# Antibody swaps against the S4 domain of a tyrosine--tRNA ligase

The target was the S4 RNA-binding domain of tyrosine--tRNA ligase from Gluconobacter oxydans, and the binder was an antibody Fv.

Target sequence: LPAFRVFQEAGLAASGGEARRLIRGGGGRVNDVVVSDENQTFTLDDLRDGVLKVSYGKKKHILLRPV

Starting design: VH: QVQLPESGPRLVKPSETLSLTCSVSGESISNGFYSWTWIRQHPGKGLEWIGNIDYRGTTKYSPSLKTRLTISIDTSKNQFYLRLNSATAADTAVYYCARQANFELETGDIYRYIDVWGQGTTVTVSS VL: DIVMTQSPLSLPVTPGEPASISCRSSQSLLQSGGKSNLDWYLQKPGQSPQLLIYLNSFQASGVPDRFSGSGSGTYFTLKISRVEAEDVGVYYCMQSLQLPFTFGQGTKVEIK

Computed backbone of the complex, before any changes:
């Protein structure tokens, strides 16, 4: 589950290209840590309290959990 | 690059067990965002979902096959398996293993989609 | 089981022209967050299926922008804005809302 896809699917970027630019520009965080590699992958080891917190800026976020 | 080659006997006699292996490379089969799926395609026809398994060993089976079907997983070998007992000519098909992403957003939407398919293996059930 | 019905079953196309394929489900595929659990696959000749569009909204990796999904609920359309020769094959819709997951019968796209 690559980072650029996570941001797009979370609705924080309108396209994969926008998501990649968001990440390269330092505007995206997962679990409050800035993501700098647009192709970074996430697994269950990345969950905090059972979720990934995906953020854009200081106020936009959405929670994502495995099903 | 994730790859999902299928392997197993290509000819199965009627009443015997159809057994296939999917070997997962490029990704750990224990990644809990994914479930591991079998799908088949009958000659000249469309696609049929068979069932899946996740890293915990939890299975979901097509109701039409459930009484004959076992899907299992070996995380140490990074493989999952299909066993279909009491094979008949109706089980002749191309069999695919596949990776399904599964997760939920807090909006209430569940994202389920099959994003990687194996190359497929043809199994013929015939005398 | 949710029945998926595709139309047309055979679609001859001319390169450079638009094309569309419809898919109808026997039950609504709409989720509470607004996405519909409807995916599109292409099986090119001699190949395994590949994901094109998922949740009728997202392009899979490597899928050209000329492919898009529209519709929601029970009626869905895959659109190809300008058909290319490489787009031939059989297109399937699939619902992933409830088990068992079910596919449409396929639409064969070929150059006329």
């Amino acid at each position: 589950l690559p980072a650029f896809r996570v941001f797009q699917e979370a609705g924080l970027a309108a396209s994969g290209g926008e998501a990649r630019r968001l990440i390269r520009g330092g505007g995206g965080r997962v679990n409050d840590v800035v993501v700098s590699d647009e192709n970074q992958t996430f697994t269950l080891d990345d969950l905090r309290d059972g979720v990934l917190k995906v953020s854009y800026g200081k106020k936009k976020h959405i929670l994502l959990r495995p099903v | 690059q994730v790859q999902l080659p299928e392997s197993g006997p290509r000819l199965v006699k009627p009443s015997e067990t159809l057994s296939l292996t999917c070997s997962v490379s490029g990704e750990s089969i224990s990644n809990g965002f994914y479930s591991w799926t079998w799908i088949r395609q009958h000659p000249g026809k469309g696609l049929e979902w068979i069932g899946n398994i996740d890293y915990r060993g939890t299975t979901k089976y097509s109701p039409s096959l459930k009484t004959r079907l076992t899907i299992s997983i070996d995380t140490s070998k990074n493989q999952f398996y299909l066993r279909l007992n009491s094979a008949t000519a109706a089980d002749t098909a191309v069999y695919y293993c596949a990776r399904q992403a599964n997760f939920e957003l807090e909006t209430g939407d569940i994202y389920r989609y099959i994003d990687v398919w194996g190359q497929g293996t043809t199994v013929t059930v015939s005398s | 089981d949710i029945v998926m019905t595709q139309s047309p079953l055979s679609l001859p196309v001319t390169p450079g022209e638009p094309a569309s394929i419809s898919c109808r489900s026997s039950q609504s595929l709409l989720q509470s967050g607004g996405k519909s659990n409807l995916d599109w696959y292409l099986q090119k000749p001699g190949q395994s299926p590949q994901l094109l569009i998922y949740l009728n909204s997202f392009q899979a990796s490597g899928v050209p922008d000329r492919f898009s999904g529209s519709g929601s609920g029970t009626y869905f359309t895959l659109k190809i804005s300008r058909v290319e020769a490489e787009d031939v094959g059989v297109y399937y819709c699939m619902q992933s809302l409830q088990l068992p997951f079910t596919f449409g019968q396929g639409t064969k796209v070929e150059i006329k």

The site spanned a helical face around R5 and E9, the strand from H61 to R65, and loop residues including L1, F42, T43 and V67. Unprefixed residues belong to the target, while H: and L: mark the binder's heavy and light chains, each numbered sequentially. Initially, CDR-H3 ran along the strand, H:F33 lay among the loop residues, and both chains met E9.

All structures and outcomes came from computational prediction, and none was measured.

## H:Y111I

With H:Y111I in place, the binder was predicted to outbind the starting design. In CDR-H3, the tyrosine had packed against E9 and hydrogen-bonded to its backbone, whereas isoleucine kept only the packing. Nearby, H:I110 gained contact with V67, while H:F33 lost L52. A compact hydrophobic side chain may have let the loop settle better. The swap was carried forward.

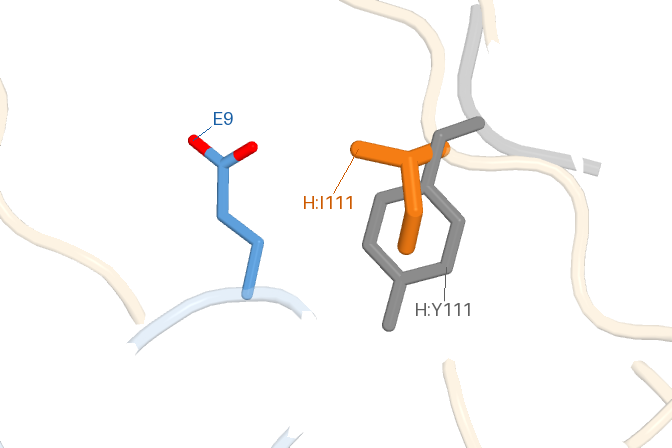
H:Y111I beside E9, with the old side chain gray, the new one orange and target residues blue. The close-ups each come from a single predicted structure, whose polar contacts are dashed; the text goes by what most predictions agree on, which may be fewer bonds.

## H:Y113S

For H:Y113S, the predicted call was much weaker binding than the best design so far. This CDR-H3 tyrosine had both packed on E9 and hydrogen-bonded to it, and with serine no reliable pose emerged. Serine retains a hydroxyl but probably lacked the reach and ring surface for either job. H:Y113 stayed.

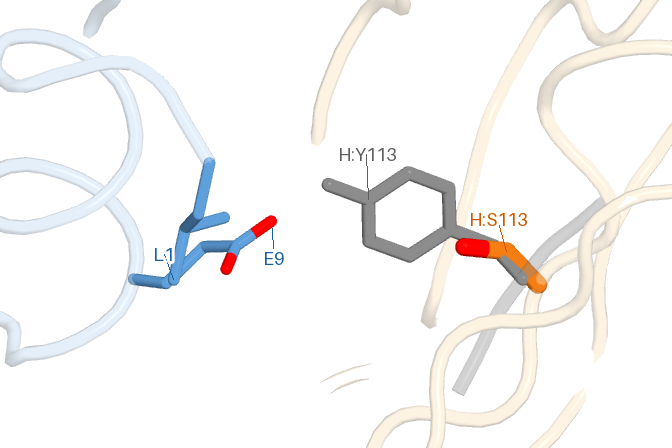
H:Y113S with target residues L1 and E9.

## H:Y34W and H:N102D

Computed against the best design so far, H:Y34W with H:N102D was negative for binding. In CDR-H1, tryptophan replaced a hydrogen bond to the L1 backbone with packing alone. In CDR-H3, asparagine had rested against V67, but aspartate only grazed P66 and V67.

New hydrogen bonds joined H:R56 to the V67 backbone and H:Y113 to R5, but H:R99 came close to the like-charged R5. H:F103 also lost E9, and L:Q59 lost its bond to R5. Neither swap could be blamed alone, and both were dropped.

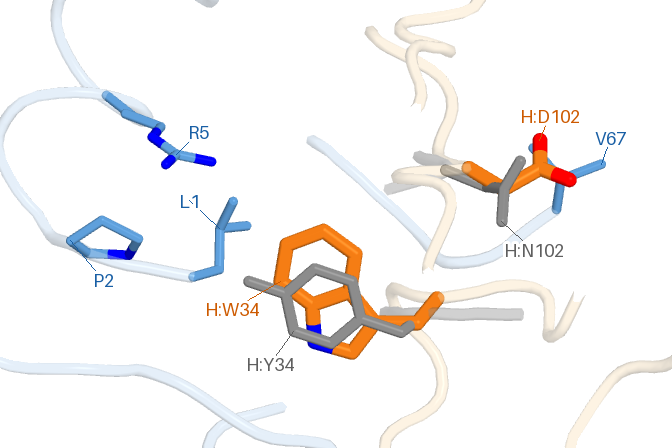
H:Y34W and H:N102D with L1, P2, R5 and V67.

## H:E104S

H:E104S was assessed as probably a far worse binder, and was discarded. This CDR-H3 glutamate had held R65 through packing, a salt bridge and a backbone-to-backbone hydrogen bond. The serine variant could not be placed with confidence. Since serine can still make backbone bonds, the loss likely reflected the missing charge and length.

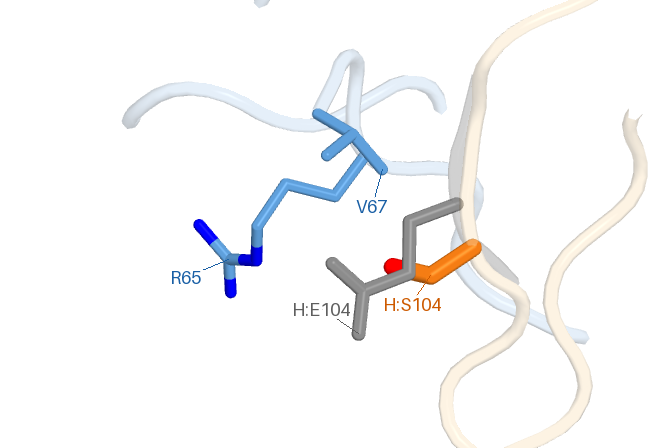
H:E104S with R65 and V67.

## H:N102Q and H:L105K

The model suggested that H:N102Q with H:L105K severely hindered recognition of the target. Within CDR-H3, H:N102 had touched V67 and H:L105 had nestled against A10, I62 and L64, but the variant had no dependable pose. Putting a charge into that hydrophobic patch was a plausible cause, though the longer glutamine may also have contributed. Neither swap was kept.

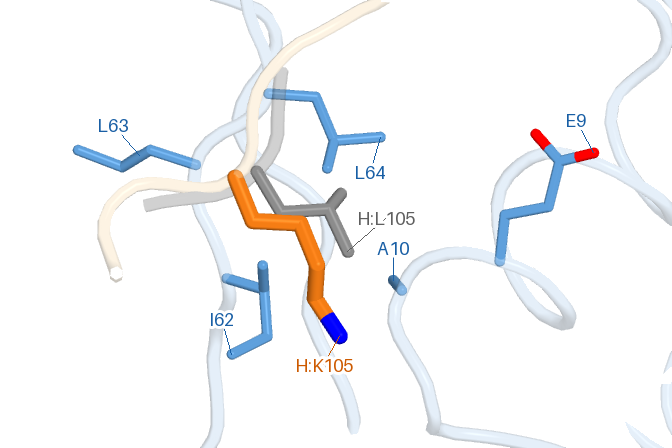
H:L105K with E9, A10, I62, L63 and L64.

## H:T107S

With H:T107S, the binder was expected to underperform the best design so far. The CDR-H3 threonine had only brushed I62, and serine made no lasting contact. Its neighbours lost more: H:L105 came away from I62 and L64, and H:E106 from I62. Threonine's branched side chain may have braced the loop against the strand, and it was retained.

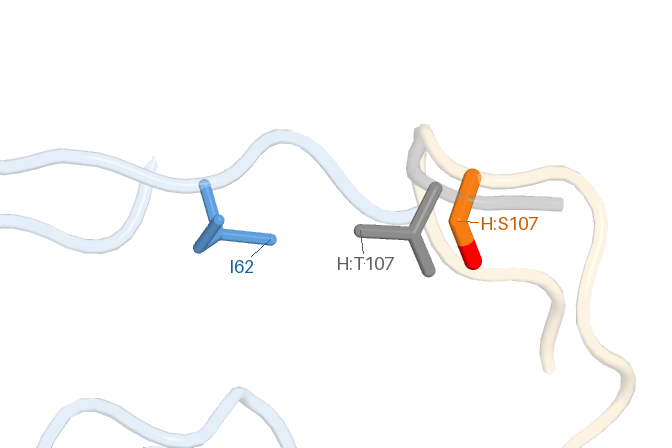
H:T107S beside I62.

## L:Y54K

The prediction for L:Y54K was reduced binding. This framework tyrosine had hydrogen-bonded to both R5 and E9 and packed on E9. Lysine kept the packing and formed a salt bridge with E9, but brought its positive charge close to R5. H:F103 lost E9 and L:Q59 lost R5, although H:R56 reached the V67 backbone. A neutral hydroxyl seemed better suited to this oppositely charged pair, and the swap was dropped.

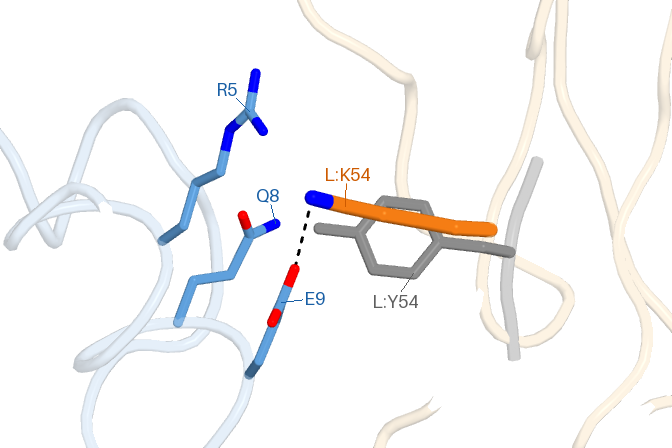
L:Y54K with R5, Q8 and E9.

## L:Y54W

Set against the best design so far, L:Y54W was computed to be strongly negative for binding, and no trustworthy pose was found. Tryptophan is bulkier and lacks the hydroxyl that had served R5 and E9. Together with the lysine result, this suggested that the position needed tyrosine's particular shape and hydrogen bonding. L:Y54 stayed.

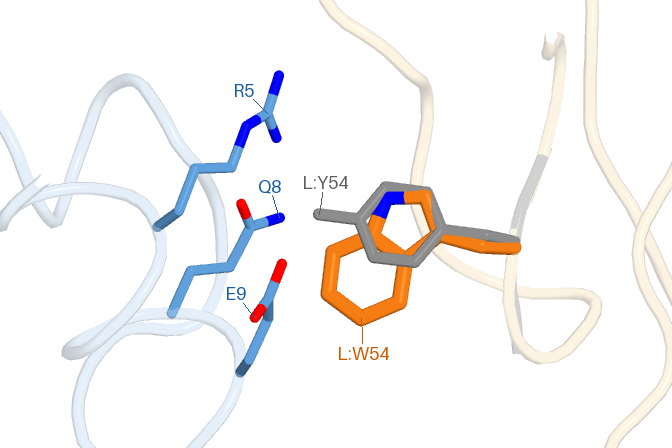
L:Y54W laid onto the earlier design's pose, with R5, Q8 and E9.

## H:A101V and L:L97T

H:A101V with L:L97T was rated as probably a better binder. Neither original residue had been in steady contact with the target. The CDR-H3 valine just reached L1, while the CDR-L3 threonine remained out of contact. H:R56 gained a hydrogen bond to the V67 backbone, but that bond had also appeared in poorer variants. The contacts did not clearly explain the gain or credit either swap, and both were carried forward.

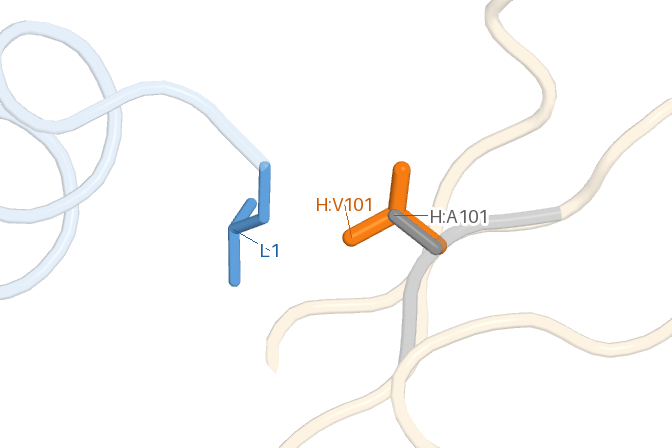
H:A101V beside target residue L1.

## H:F103Y

According to the model, H:F103Y enhanced recognition of the target. The CDR-H3 phenylalanine had packed against L1, E9 and L64. Tyrosine preserved the contacts with L1 and L64 and exchanged packing on E9 for a hydrogen bond. The hydroxyl likely satisfied the carboxylate while the ring continued to cover hydrophobic surface. This variant became the best design so far.

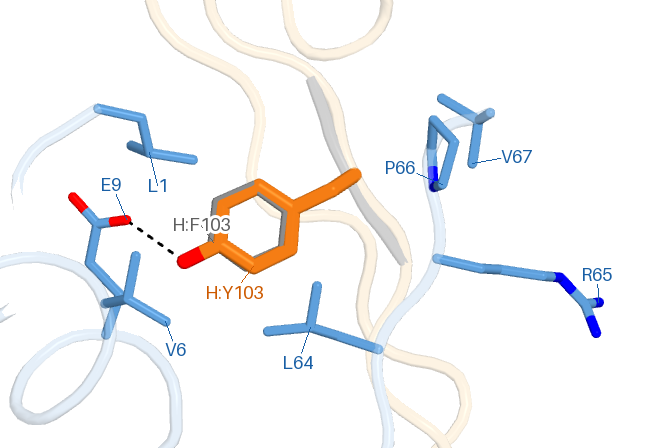
H:F103Y with L1, V6, E9, L64, R65, P66 and V67.

## H:R56K and L:S61T

With H:R56K and L:S61T, the binder was predicted to roughly match the best design so far. In CDR-H2, lysine gave up arginine's hydrogen bond to the V67 backbone. In CDR-L2, threonine lost serine's bond to R5 and only skimmed F4 and R5. Both bonds therefore looked dispensable, though the swaps were tested only together. Neither was adopted.

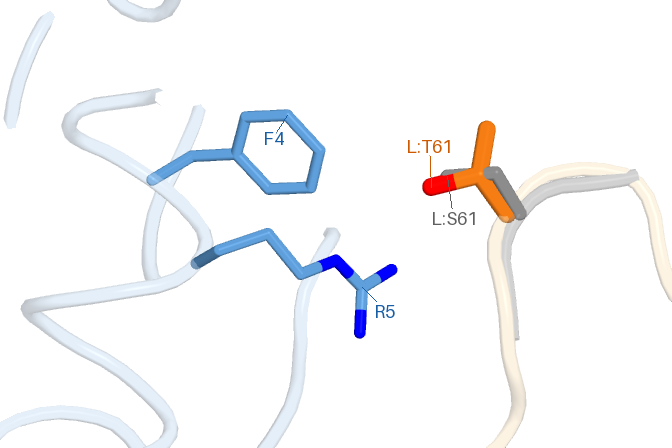
L:S61T with F4 and R5.

## L:S96G

L:S96G drew a predicted call of essentially unchanged binding. Neither serine nor glycine at this CDR-L3 position held any contact with the target. H:E104 picked up packing on V67 without evident benefit, and the serine stayed.

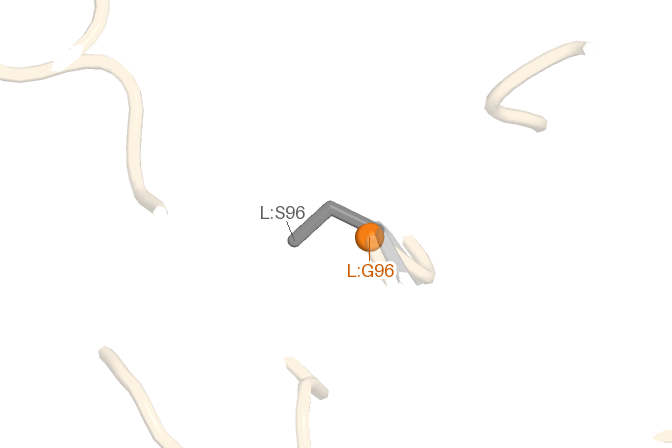
L:S96G, with no target residue near enough to draw.

## H:Y103W

Relative to the best design so far, the computed outcome for H:Y103W was sharply negative for binding. Like tyrosine, tryptophan packed on L1 and L64 and hydrogen-bonded to E9, and it added packing on E9 and A10. However, H:L105 lost L64. The larger ring may have crowded its neighbour, in a space that had accommodated both phenylalanine and tyrosine. H:Y103 was retained.

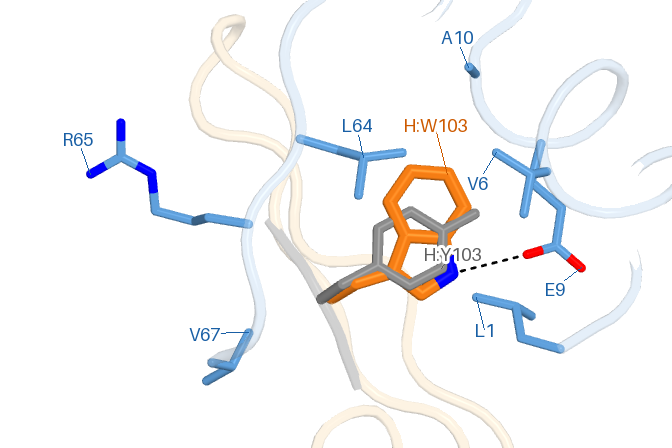
H:Y103W with L1, V6, E9, A10, L64, R65 and V67.

## L:L99S

L:L99S was classed as probably neutral for binding. This CDR-L3 position made no sustained target contact with either residue, which likely explained why trading a hydrophobic side chain for a small polar one mattered little. It was not kept.

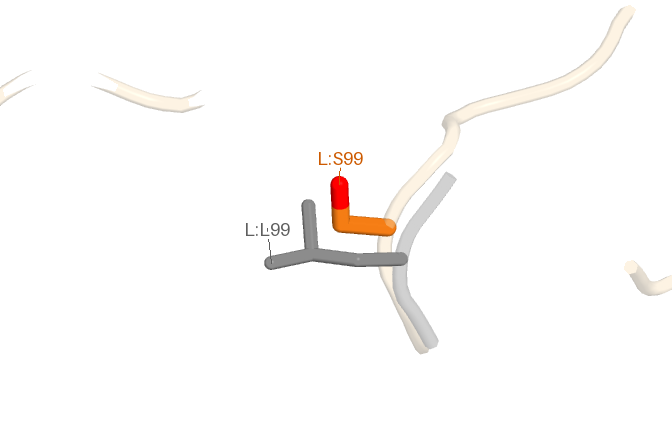
L:L99S, with no target residue within drawing range.

## L:Q98H

Modelling indicated that L:Q98H had little effect on recognition of the target. Neither glutamine nor histidine engaged the target from this part of CDR-L3. L:Y54 lost its hydrogen bond to R5, hinting that its hold on E9 mattered more. The glutamine stayed.

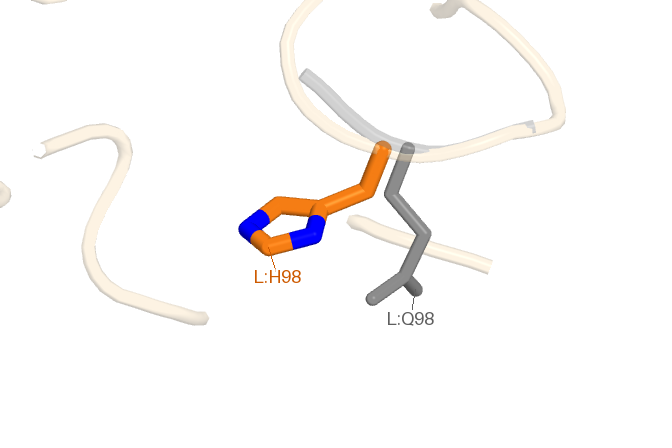
L:Q98H, with no target residue close enough to show.

## L:N56V

Carrying L:N56V, the binder was expected to perform about as well as the best design so far. Although in CDR-L2 near the contacting L:F58, this position had no steady target contact before or after. Its polarity seemed unimportant, and the swap was not adopted.

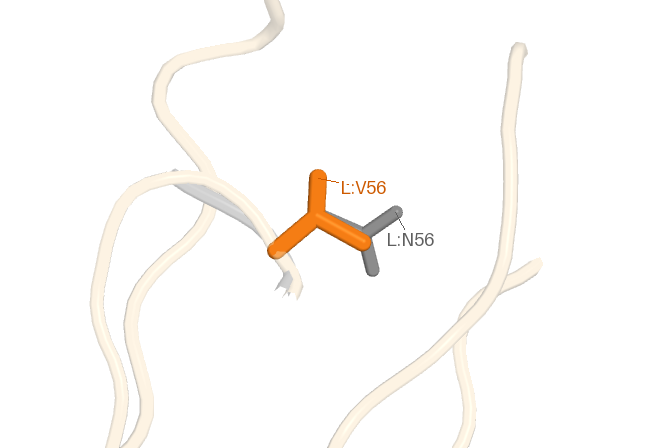
L:N56V, with no target residue near enough to appear.

## H:I111K

For H:I111K, the predicted call was weaker binding. Lysine replaced isoleucine's packing on E9 with a hydrogen bond to its backbone, without forming a salt bridge. Elsewhere, H:D115 paired with R5 and H:E104 packed on V67, while H:R56 lost its bond to V67 and L:Y54 went from bonding to R5 to packing on it. Tyrosine and lysine had both bonded to the E9 backbone and both trailed isoleucine, suggesting that compact nonpolar packing suited this position better. H:I111 stayed.

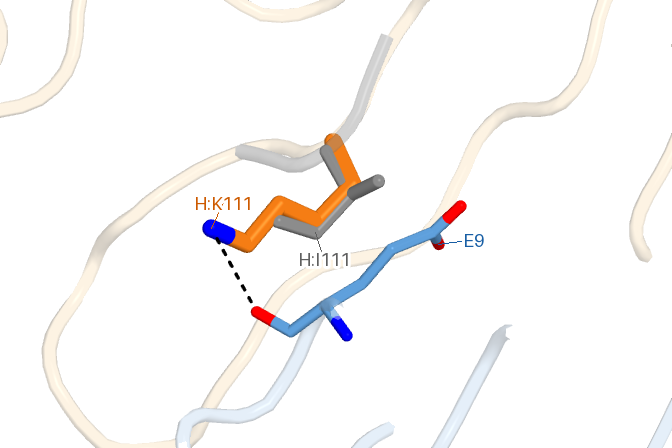
H:I111K beside E9.

## The resulting design

The best design overall combined H:Y111I, H:A101V, L:L97T and H:F103Y. It was predicted to bind far better than the start, with a confidently modelled interface.

Final design: VH: QVQLPESGPRLVKPSETLSLTCSVSGESISNGFYSWTWIRQHPGKGLEWIGNIDYRGTTKYSPSLKTRLTISIDTSKNQFYLRLNSATAADTAVYYCARQVNYELETGDIIRYIDVWGQGTTVTVSS VL: DIVMTQSPLSLPVTPGEPASISCRSSQSLLQSGGKSNLDWYLQKPGQSPQLLIYLNSFQASGVPDRFSGSGSGTYFTLKISRVEAEDVGVYYCMQSTQLPFTFGQGTKVEIK

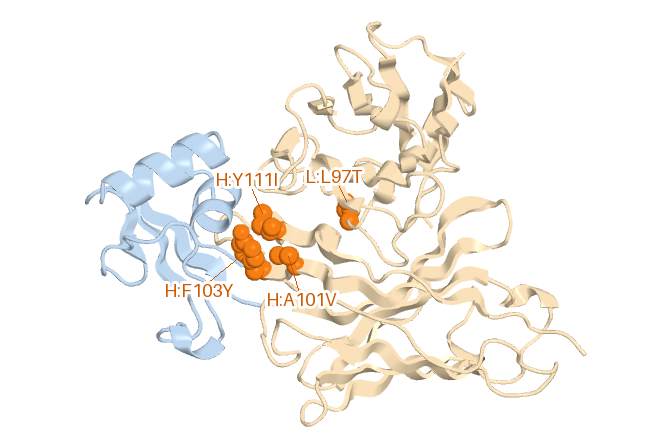
The final complex, with the target pale blue, the binder pale orange and side chains that differ from the start as orange spheres.

## What the target wanted

Around E9, the predictions favored neutral hydrogen-bonding tyrosines at H:103, H:113 and L:54, with a compact hydrophobic residue at H:111. Along the strand, they favored glutamate at H:104 facing R65 and threonine at H:107 in support. Leucine at H:105 appeared to suit A10, I62 and L64, though it was changed only as part of a pair, as were H:Y34 and H:N102. H:F33 on the loop residues and H:E106 on the L63 backbone persisted but were never varied.

The predictions disfavored tryptophan at H:103 or L:54, lysine at H:111 or L:54 despite the nearby acid, and shortening H:E104, H:T107 or H:Y113 to serine. Single swaps at light-chain positions away from the target changed little. Added contacts did not ensure a predicted gain, and variants that loosened H:L105 from the strand fared worse.